The target is a bacterial dehydrogenase.

Target sequence: MNSMYFEDFKIGQKFTTLTRTITDTDITDFVELTGISSPLFMDEEFAKKSIHKGRIAPGPLTFSLAMGLFTRLGIFEETVMAFLGMDGMRLSVPIKPGDTIRVEIEITEKKETKKQDRGVIKEKYRVINQRDETVMMYEMSHLTKRRQ

Starting binder: SEEDLMSESEKLWIVAVYGLYVLKFNKDKESVPFKFDGKDYKASYDENGNLLLSLFEGDEVKTYRLADIFS

Predicted starting complex, target first:
Amino acid sequence: MNSMYFEDFKIGQKFTTLTRTITDTDITDFVELTGISSPLFMDEEFAKKSIHKGRIAPGPLTFSLAMGLFTRLGIFEETVMAFLGMDGMRLSVPIKPGDTIRVEIEITEKKETKKQDRGVIKEKYRVINQRDETVMMYEMSHLTKRRQ
Amino acid sequence: SEEDLMSESEKLWIVAVYGLYVLKFNKDKESVPFKFDGKDYKASYDENGNLLLSLFEGDEVKTYRLADIFS
């Protein structure tokens, strides 16, 4: 998919990423790389006794993989001017080894700016598992080029 | 809290991951400001190339290194 200019986006427009399975190896590699650890991520016997009844993925890992899936869409790759921020980050359903995710994206706002070479696009993100549960959601805003 | 399964440390790491994403797209800049959940942050690299994350609250600045989040 090619990069999209401000004018190319439509409010209510939807995008769906490819899928990605989260593995045991992903969890251990993420913990080793980042140092983010918990018995819920790393200790099978501890995690089995928890309300999750097994090891779960760190929220930051799930978010990182979701960002990777989003980036592969390429819709902002050549047109983003600034990353304005993120809002409403929430994790509602844990991810377990073997779960598969995708990201569903909806364009929620288009705002014109004083400078006419750009505009603001706001997007709502839902990370969805193979059971169609929303596991994570957030909003991002991008300062985006306009066509000349 | 019951609606969000993440710890405070995990949330701070998500901010850090977003900051790294922003920095990697702006490889010509030494630092990049951004907002996260209404708070003002800045992402930058320290002298060793590791992420520094700064939170601005009025006149005060809190700075985090990735390693310090879990130390």
């Amino acid at each position: 998919m090619n990069s999209m200019y401000f004018e190319d986006f439509k409010i209510g427009q939807k995008f769906t990423t490819l899928t990605r399975t989260i593995t045991d190896t992903d969890i251990t590699d993420f913990v080793e790389l980042t140092g983010i650890s918990s018995p819920l991520f790393m200790d099978e016997e501890f995690a089995k006794k928890s309300i999750h009844k097994g090891r779960i993925a760190p929220g930051p890992l799930t978010f990182s993989l979701a960002m990777g899936l989003f980036t592969r869409l390429g819709i902002f790759e050549e047109t983003v001017m600034a990353f304005l921020g993120m809002d409403g980050m929430r994790l509602s359903v844990p991810i377990k080894p073997g779960d598969t995710i995708r990201v569903e994206i909806e364009i929620t706002e288009k705002k014109e700016t004083k400078k006419q070479d750009r505009g603001v696009i706001k997007e709502k993100y839902r990370v969805i598992n193979q059971r169609d549960e929303t596991v994570m959601m957030y909003e991002m805003s991008h300062l985006t080029k306009r066509r000349q | 809290s019951e609606e969000d399964l993440m710890s405070e440390s995990e949330k701070l790491w998500i901010v850090a991951v977003y900051g790294l994403y922003v920095l990697k797209f702006n490889k010509d800049k030494e630092s990049v400001p951004f907002k996260f959940d209404g708070k003002d942050y800045k992402a930058s690299y320290d002298e060793n190339g590791n992420l520094l994350l700064s939170l601005f609250e009025g006149d005060e600045v809190k700075t985090y290194r990735l390693a310090d989040i879990f130390s």

All structures and binding effects described here are computed predictions, and none has been measured.

## Mutant 1: D37I

The binder's loop residue D37 pairs backbones with target M86, hydrogen-bonds to the backbone of G88 and sits near the like-charged D87. Replacing it with isoleucine is predicted to diminish binding, so the starting design remains the template, the best design so far.

I37 keeps the M86 pairing but loses the G88 bond, and binder M6 loses target G59 and M89. Polar bonding here may be worth more than relief from charge repulsion.

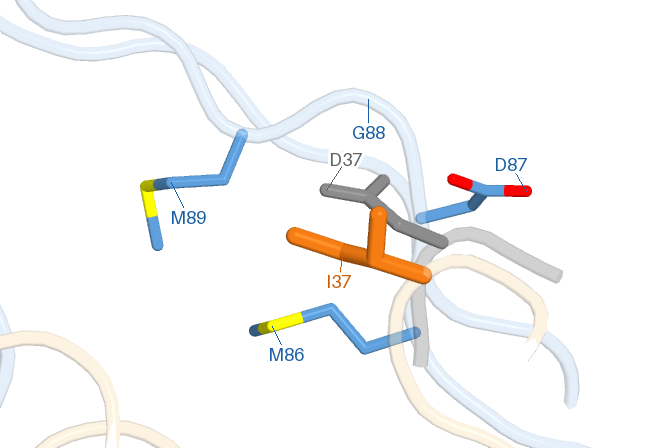
D37I beside target M86, D87, G88 and M89, with the old side chain gray, the new one orange and the target's residues blue. These views use one predicted model apiece and draw its polar contacts as dashes; only those that persist from model to model count as bonds in the text.

## Mutant 2: E10L

E10, in the binder's first helix, hydrogen-bonds to the backbone of target G59 and rests against P60. With leucine there, predicted binding suffers badly, and the template stays.

The mutant cannot be placed reliably on the target. Leucine offers nothing to a polar backbone group, which is a likely cause.

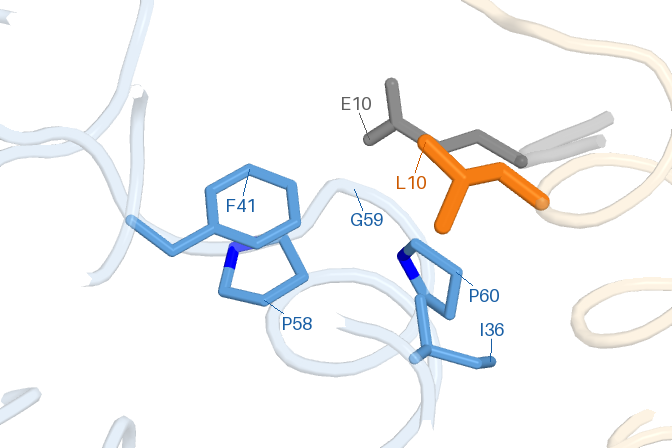
E10L with target I36, F41, G59 and P60.

## Mutant 3: K35R

K35, on the binder's first strand, pairs backbones with target L84 and M86. Between the template and K35R, neither is the better predicted binder, so the template is kept.

R35 holds the M86 pairing, though not the one with L84. Since the position works through its backbone, either long, positive side chain probably serves.

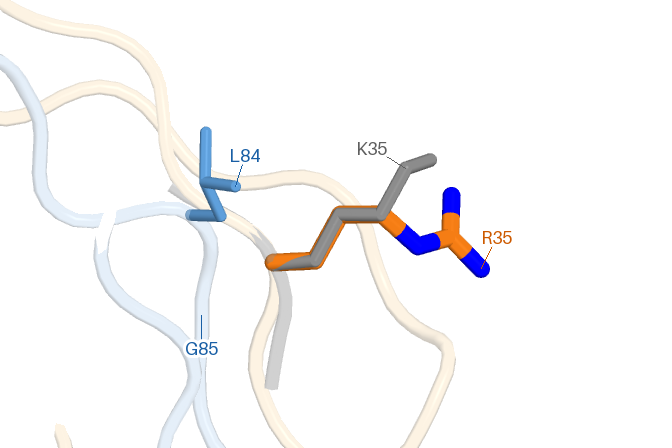
K35R with target L84 and G85.

## Mutant 4: Y18D

The binder's helical Y18 lies against target F63, G85, M86 and M140, and hydrogen-bonds to the G85 backbone. Y18D is predicted to be highly unfavorable for binding and is dropped.

No dependable complex emerges. A short, charged side chain presumably cannot fill this greasy site, and burying it would mean stripping away its water.

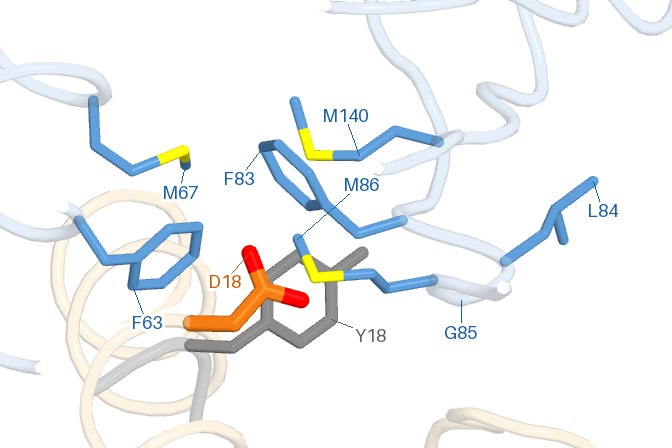
Y18D, laid onto the earlier design's pose, with target F63, G85, M86 and M140.

## Mutant 5: I14A

Here the replacement is I14A, at a helix residue touching target G59, P60, F63 and M89. It enhances predicted binding and becomes the template.

A14 only grazes target P60, F63 and M89, and binder K35 loses its pairing with target L84. The contacts do not explain the gain. Perhaps isoleucine crowds the site, or alanine's preference for helices helps.

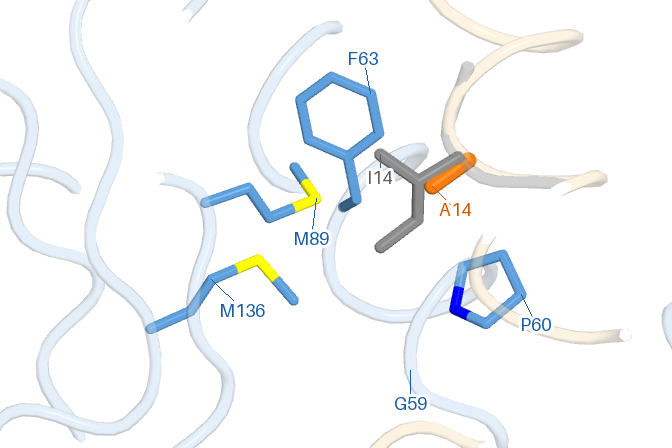
I14A with target G59, P60, F63 and M89.

## Mutant 6: F36L

F36, on the binder's first strand, leans on target M86 and M89. With F36L, modelled binding suffers, and the template is unchanged.

Leucine reaches M86 but not M89. The broader aromatic ring seems better suited to spanning these methionines.

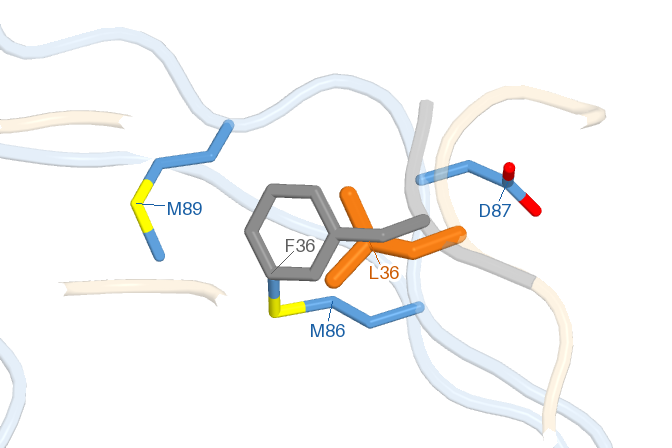
F36L with target M86, D87 and M89.

## Mutant 7: D4E/L5T

In the binder's opening loop, D4 touches target R90 and bonds to the L91 backbone, while L5 pairs backbones with L91 and covers L91, S92 and V93. Of the template and D4E/L5T, the template is the better predicted binder and stays.

E4 takes over the L91 pairing, but T5 makes no lasting contact. Losing leucine's nonpolar cover may be the cost, though the replacements cannot be judged separately.

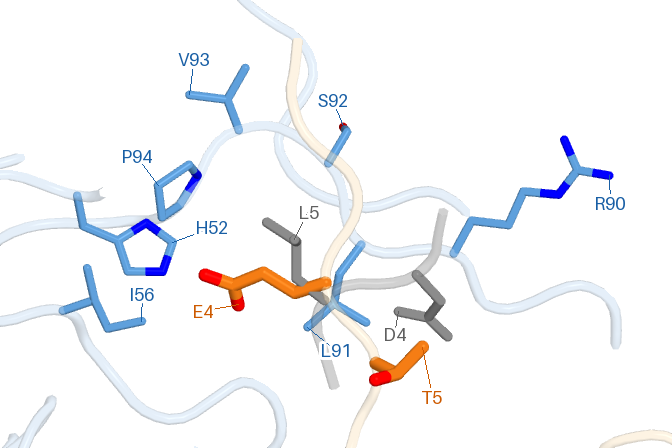
D4E/L5T with target R90, L91, S92 and V93.

## Mutant 8: D4P/D37Y

Binder D4 holds target R90 and L91, and binder D37 bonds to the backbone of target M86, G88 and M89. D4P/D37Y is computed to be very unfavorable for binding and is set aside.

Its position on the target is uncertain. Proline restricts the backbone and tyrosine adds bulk, so either could disrupt these polar contacts.

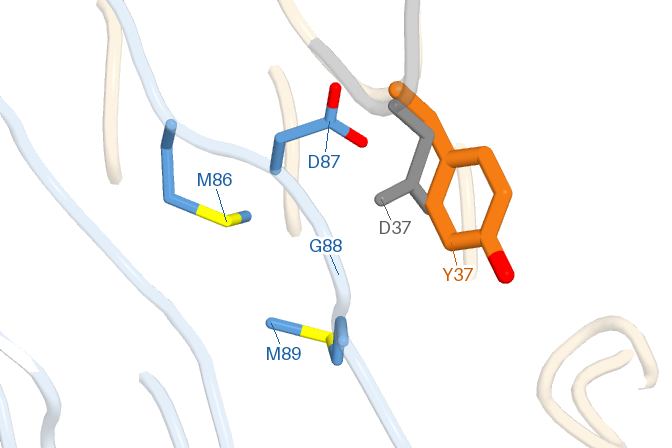
D37Y with target M86, D87, G88 and M89.

## Mutant 9: M6A/F36D

This mutant pairs M6A with F36D. The binder's loop residue M6 touches target G59, M89 and L91, and its F36 touches target M86 and M89. Predicted binding is greatly diminished, and the template stands.

No trustworthy binding arrangement is found. Both replacements remove nonpolar bulk around target M89, a plausible shared cause.

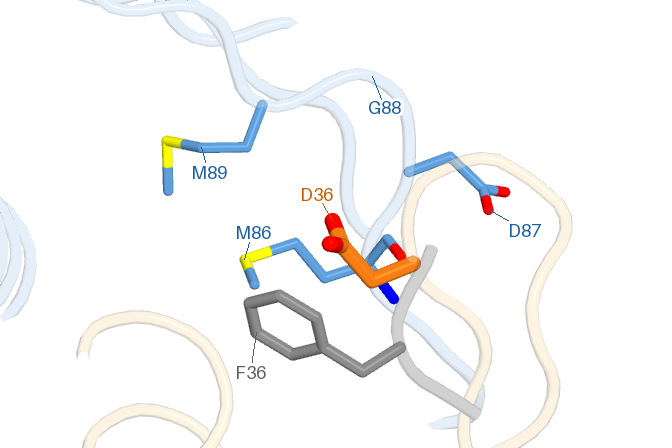
F36D with target M86, D87, G88 and M89.

## Mutant 10: E10H

Histidine now replaces binder E10, the partner of target G59 and P60. Predicted binding suffers, so glutamate stays.

H10 contacts target I36, F41 and P60 but makes no bond to G59. Along with the leucine result, this suggests that glutamate's flexible, polar tip suits the site better than extra packing does.

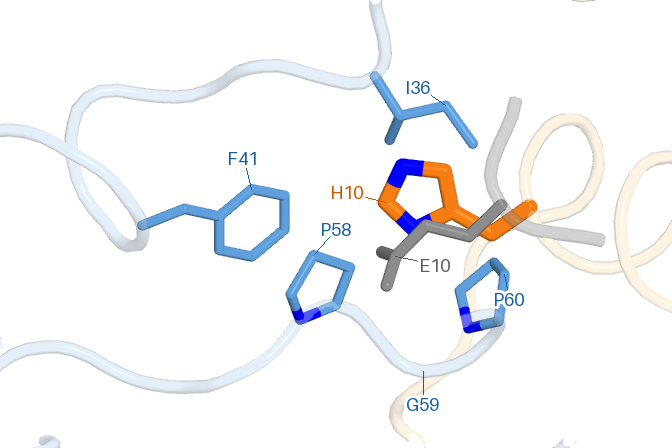
E10H with target I36, F41, G59 and P60.

## Mutant 11: W13R

The binder's helical W13 spreads over target F30, T34, I36 and P60. Between the template and W13R, the predictions favor the template, which is retained.

Arginine keeps only I36. A slender, charged chain probably covers this mostly nonpolar patch less well than a flat ring.

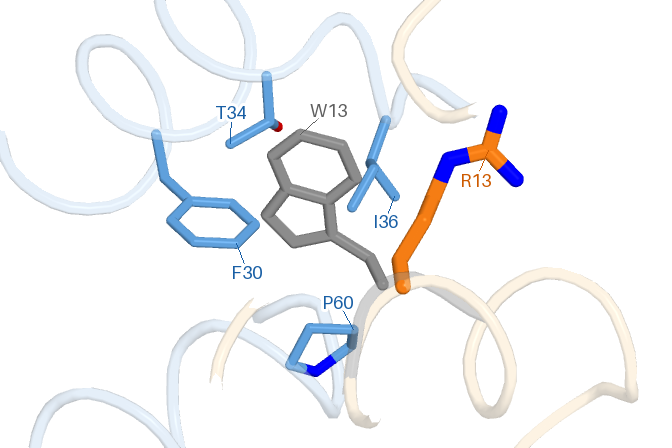
W13R with target F30, T34, I36 and P60.

## Mutant 12: E3Y/Y21I

The binder's loop residue E3 just brushes target R90 and L91, while its helical Y21 rests on target M67 and F83. E3Y/Y21I is unfavorable for predicted binding and is not kept.

Y3 remains peripheral, and I21 keeps M67 but loses F83. That lost aromatic contact may matter, although neither replacement is tested alone.

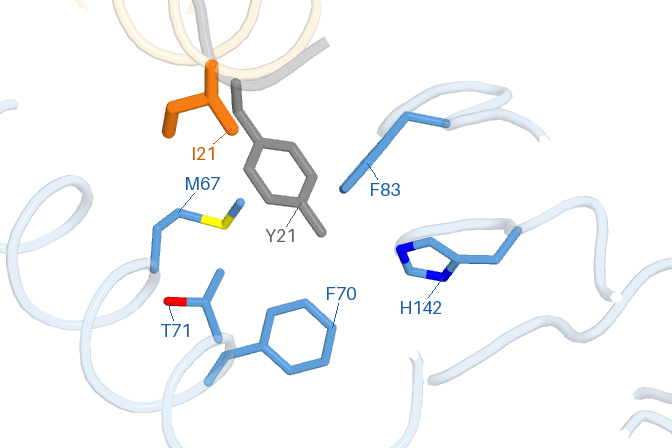
Y21I with target M67, F70, T71 and F83.

## Mutant 13: M6Q/Y21L

Here M6Q/Y21L is examined, altering the binder's contacts with target G59, M89 and L91 through M6, and with M67 and F83 through Y21. Modelled binding falls sharply, and the template remains.

The mutant finds no convincing fit. Making position 6 polar or removing the ring at 21 could each weaken nonpolar packing.

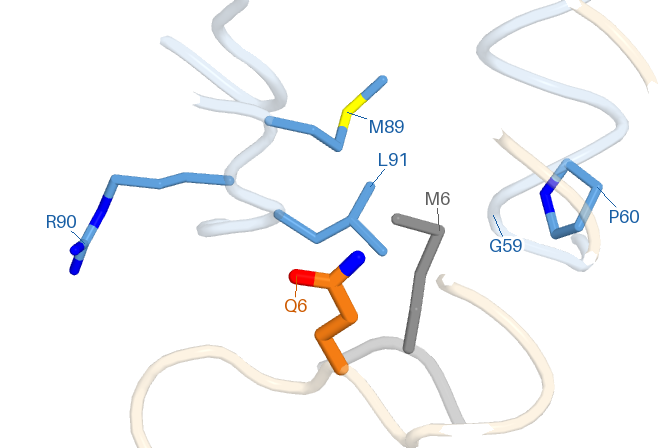
M6Q with target G59, P60, M89 and L91.

## Mutant 14: E3N/D37E

Binder E3 lies at the fringe of target R90 and L91, and binder D37 bonds along the backbone of target M86, G88 and M89. With E3N/D37E, predicted binding improves, making this the new template.

N3 stays marginal, while E37 preserves the backbone bonds and also touches target D87, despite their like charges. Binder K24 gains a salt bridge with target E77, but binder D4 and L5 lose their bonds to target L91. Keeping a carboxylate at 37 may help, yet neither replacement can take the credit alone.

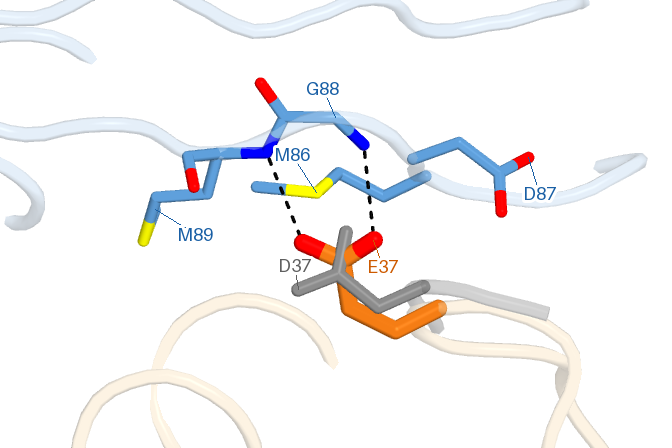
D37E with target M86, D87, G88 and M89.

## Mutant 15: E60K

E60, on the binder's fourth strand, has no persistent contact with the target. Neither the template nor E60K is predicted to bind better, so the template carries on.

K60 also stays clear of the target, which probably explains why reversing the charge matters so little.

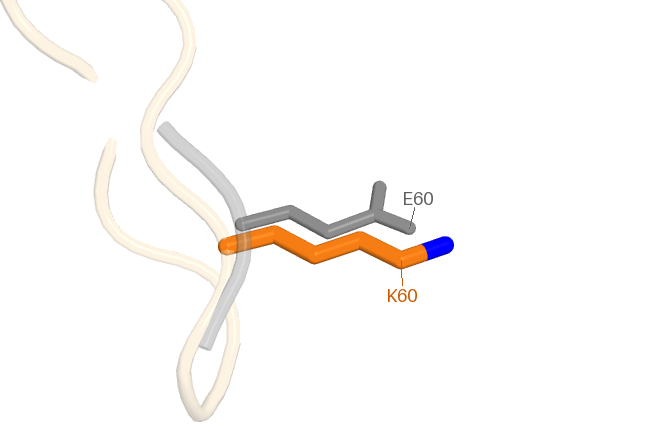
E60K, with no target residue near enough to draw.

## Mutant 16: G19Q

G19 sits in the binder's first helix without a regular target partner. G19Q is favorable for predicted binding and becomes the template.

Q19 reaches target F83, and the binder settles into a different position. Its D4 and L5 regain their bonds to target L91, while its E10 gives up the bond to target G59. The added contact may help, as may glutamine's greater helix-forming tendency.

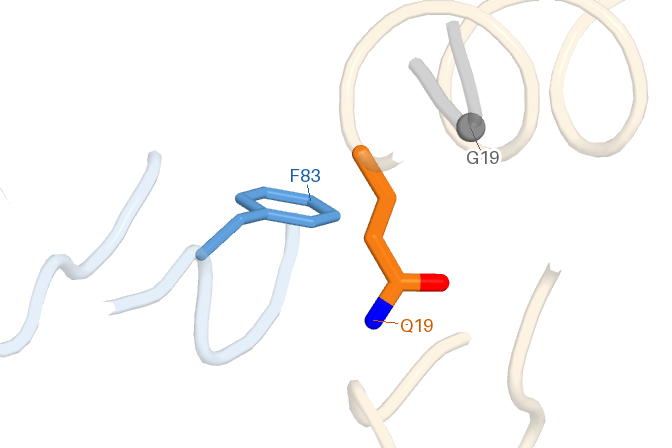
G19Q with target F83.

## Mutant 17: V22M

The next replacement is V22M, at a binder helix residue that now touches target V80. Predicted binding is strongly diminished, and the template is kept.

M22 reaches target V80, A82 and F83, but binder Y18 loses target H142, binder F25 loses target T71, and binder D28 loses its salt bridge to target K145. The longer side chain may push its neighbors out of place.

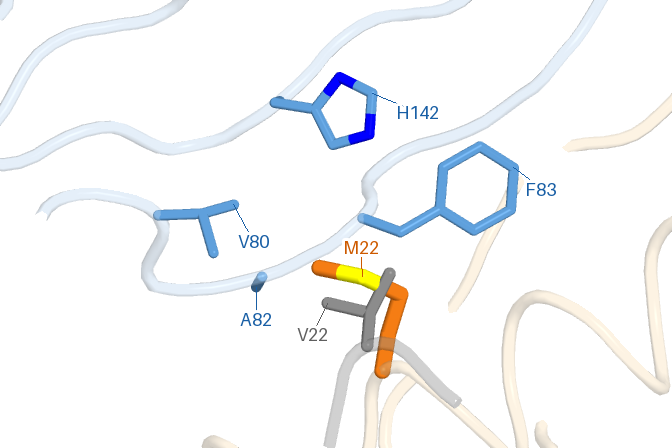
V22M with target V80, A82, F83 and H142.

## Mutant 18: E30D/K42E

The binder's loop residue E30 pairs backbones with target M81 and forms a salt bridge with R118, while K42, on its second strand, is off the interface. With E30D/K42E, predicted binding suffers heavily, and the template holds.

Neither new residue engages the target. Binder F25 also loses target T71 and V80, and binder D28 loses target K145. Aspartate may be too short to reach R118, though K42E could contribute too.

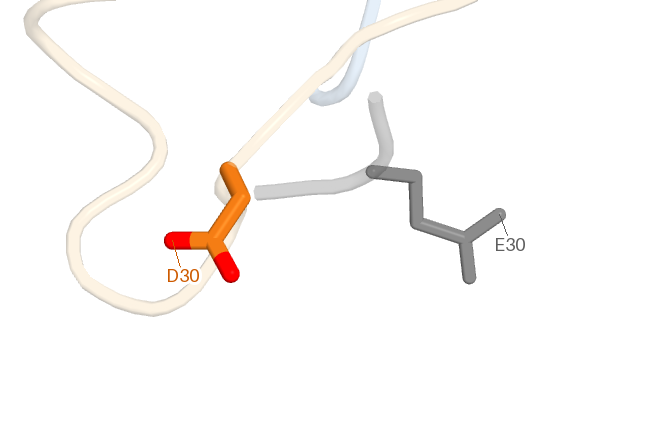
E30D, with the old binder laid onto the new pose and no target residue near enough to draw.

## The resulting design

The best design is mutant 16, which carries E3N/I14A/G19Q/D37E. It is predicted to bind far better than the starting design, with a confidently modelled interface.

Final binder: SENDLMSESEKLWAVAVYQLYVLKFNKDKESVPFKFEGKDYKASYDENGNLLLSLFEGDEVKTYRLADIFS

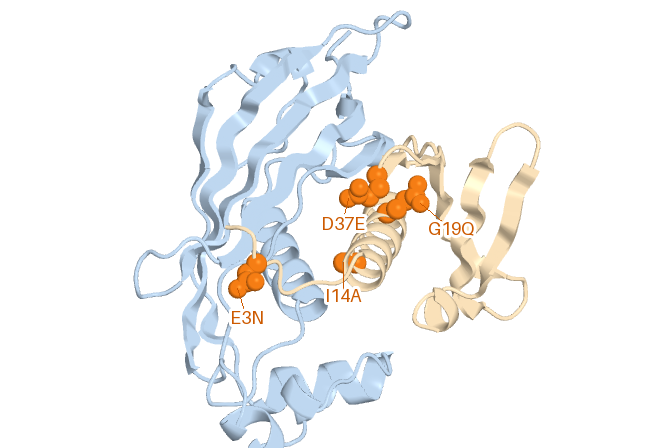
The whole final complex, with the target pale blue, the binder pale orange and side chains that differ from the start as orange spheres.

## What the target wants

The predictions favor a helix that brings aromatic rings to the target's nonpolar patches: binder W13 against target F30, T34, I36 and P60, and binder Y18 against target F63, M67, F83, M140 and H142. Along that helix, they prefer a small alanine at 14, a compact valine at 22, glutamine over glycine at 19, and glutamate at 10, although its bond to target G59 is absent from the final model.

Around the helix, the favored binder pairs its strand backbone at 35 with target L84 and M86, and sets an aromatic F36 against M86. Its nonpolar L5 and M6 cover the target loop from M89 to P94, and its acidic D28 and E30 meet target K145 and R118. The evidence for binder positions 5, 6 and 30 comes only from paired replacements.

The predictions argue against putting charges in place of the rings at binder positions 13 and 18, trading the acids at 10 and 37 for nonpolar side chains, or lengthening residue 22 simply to touch more of the target.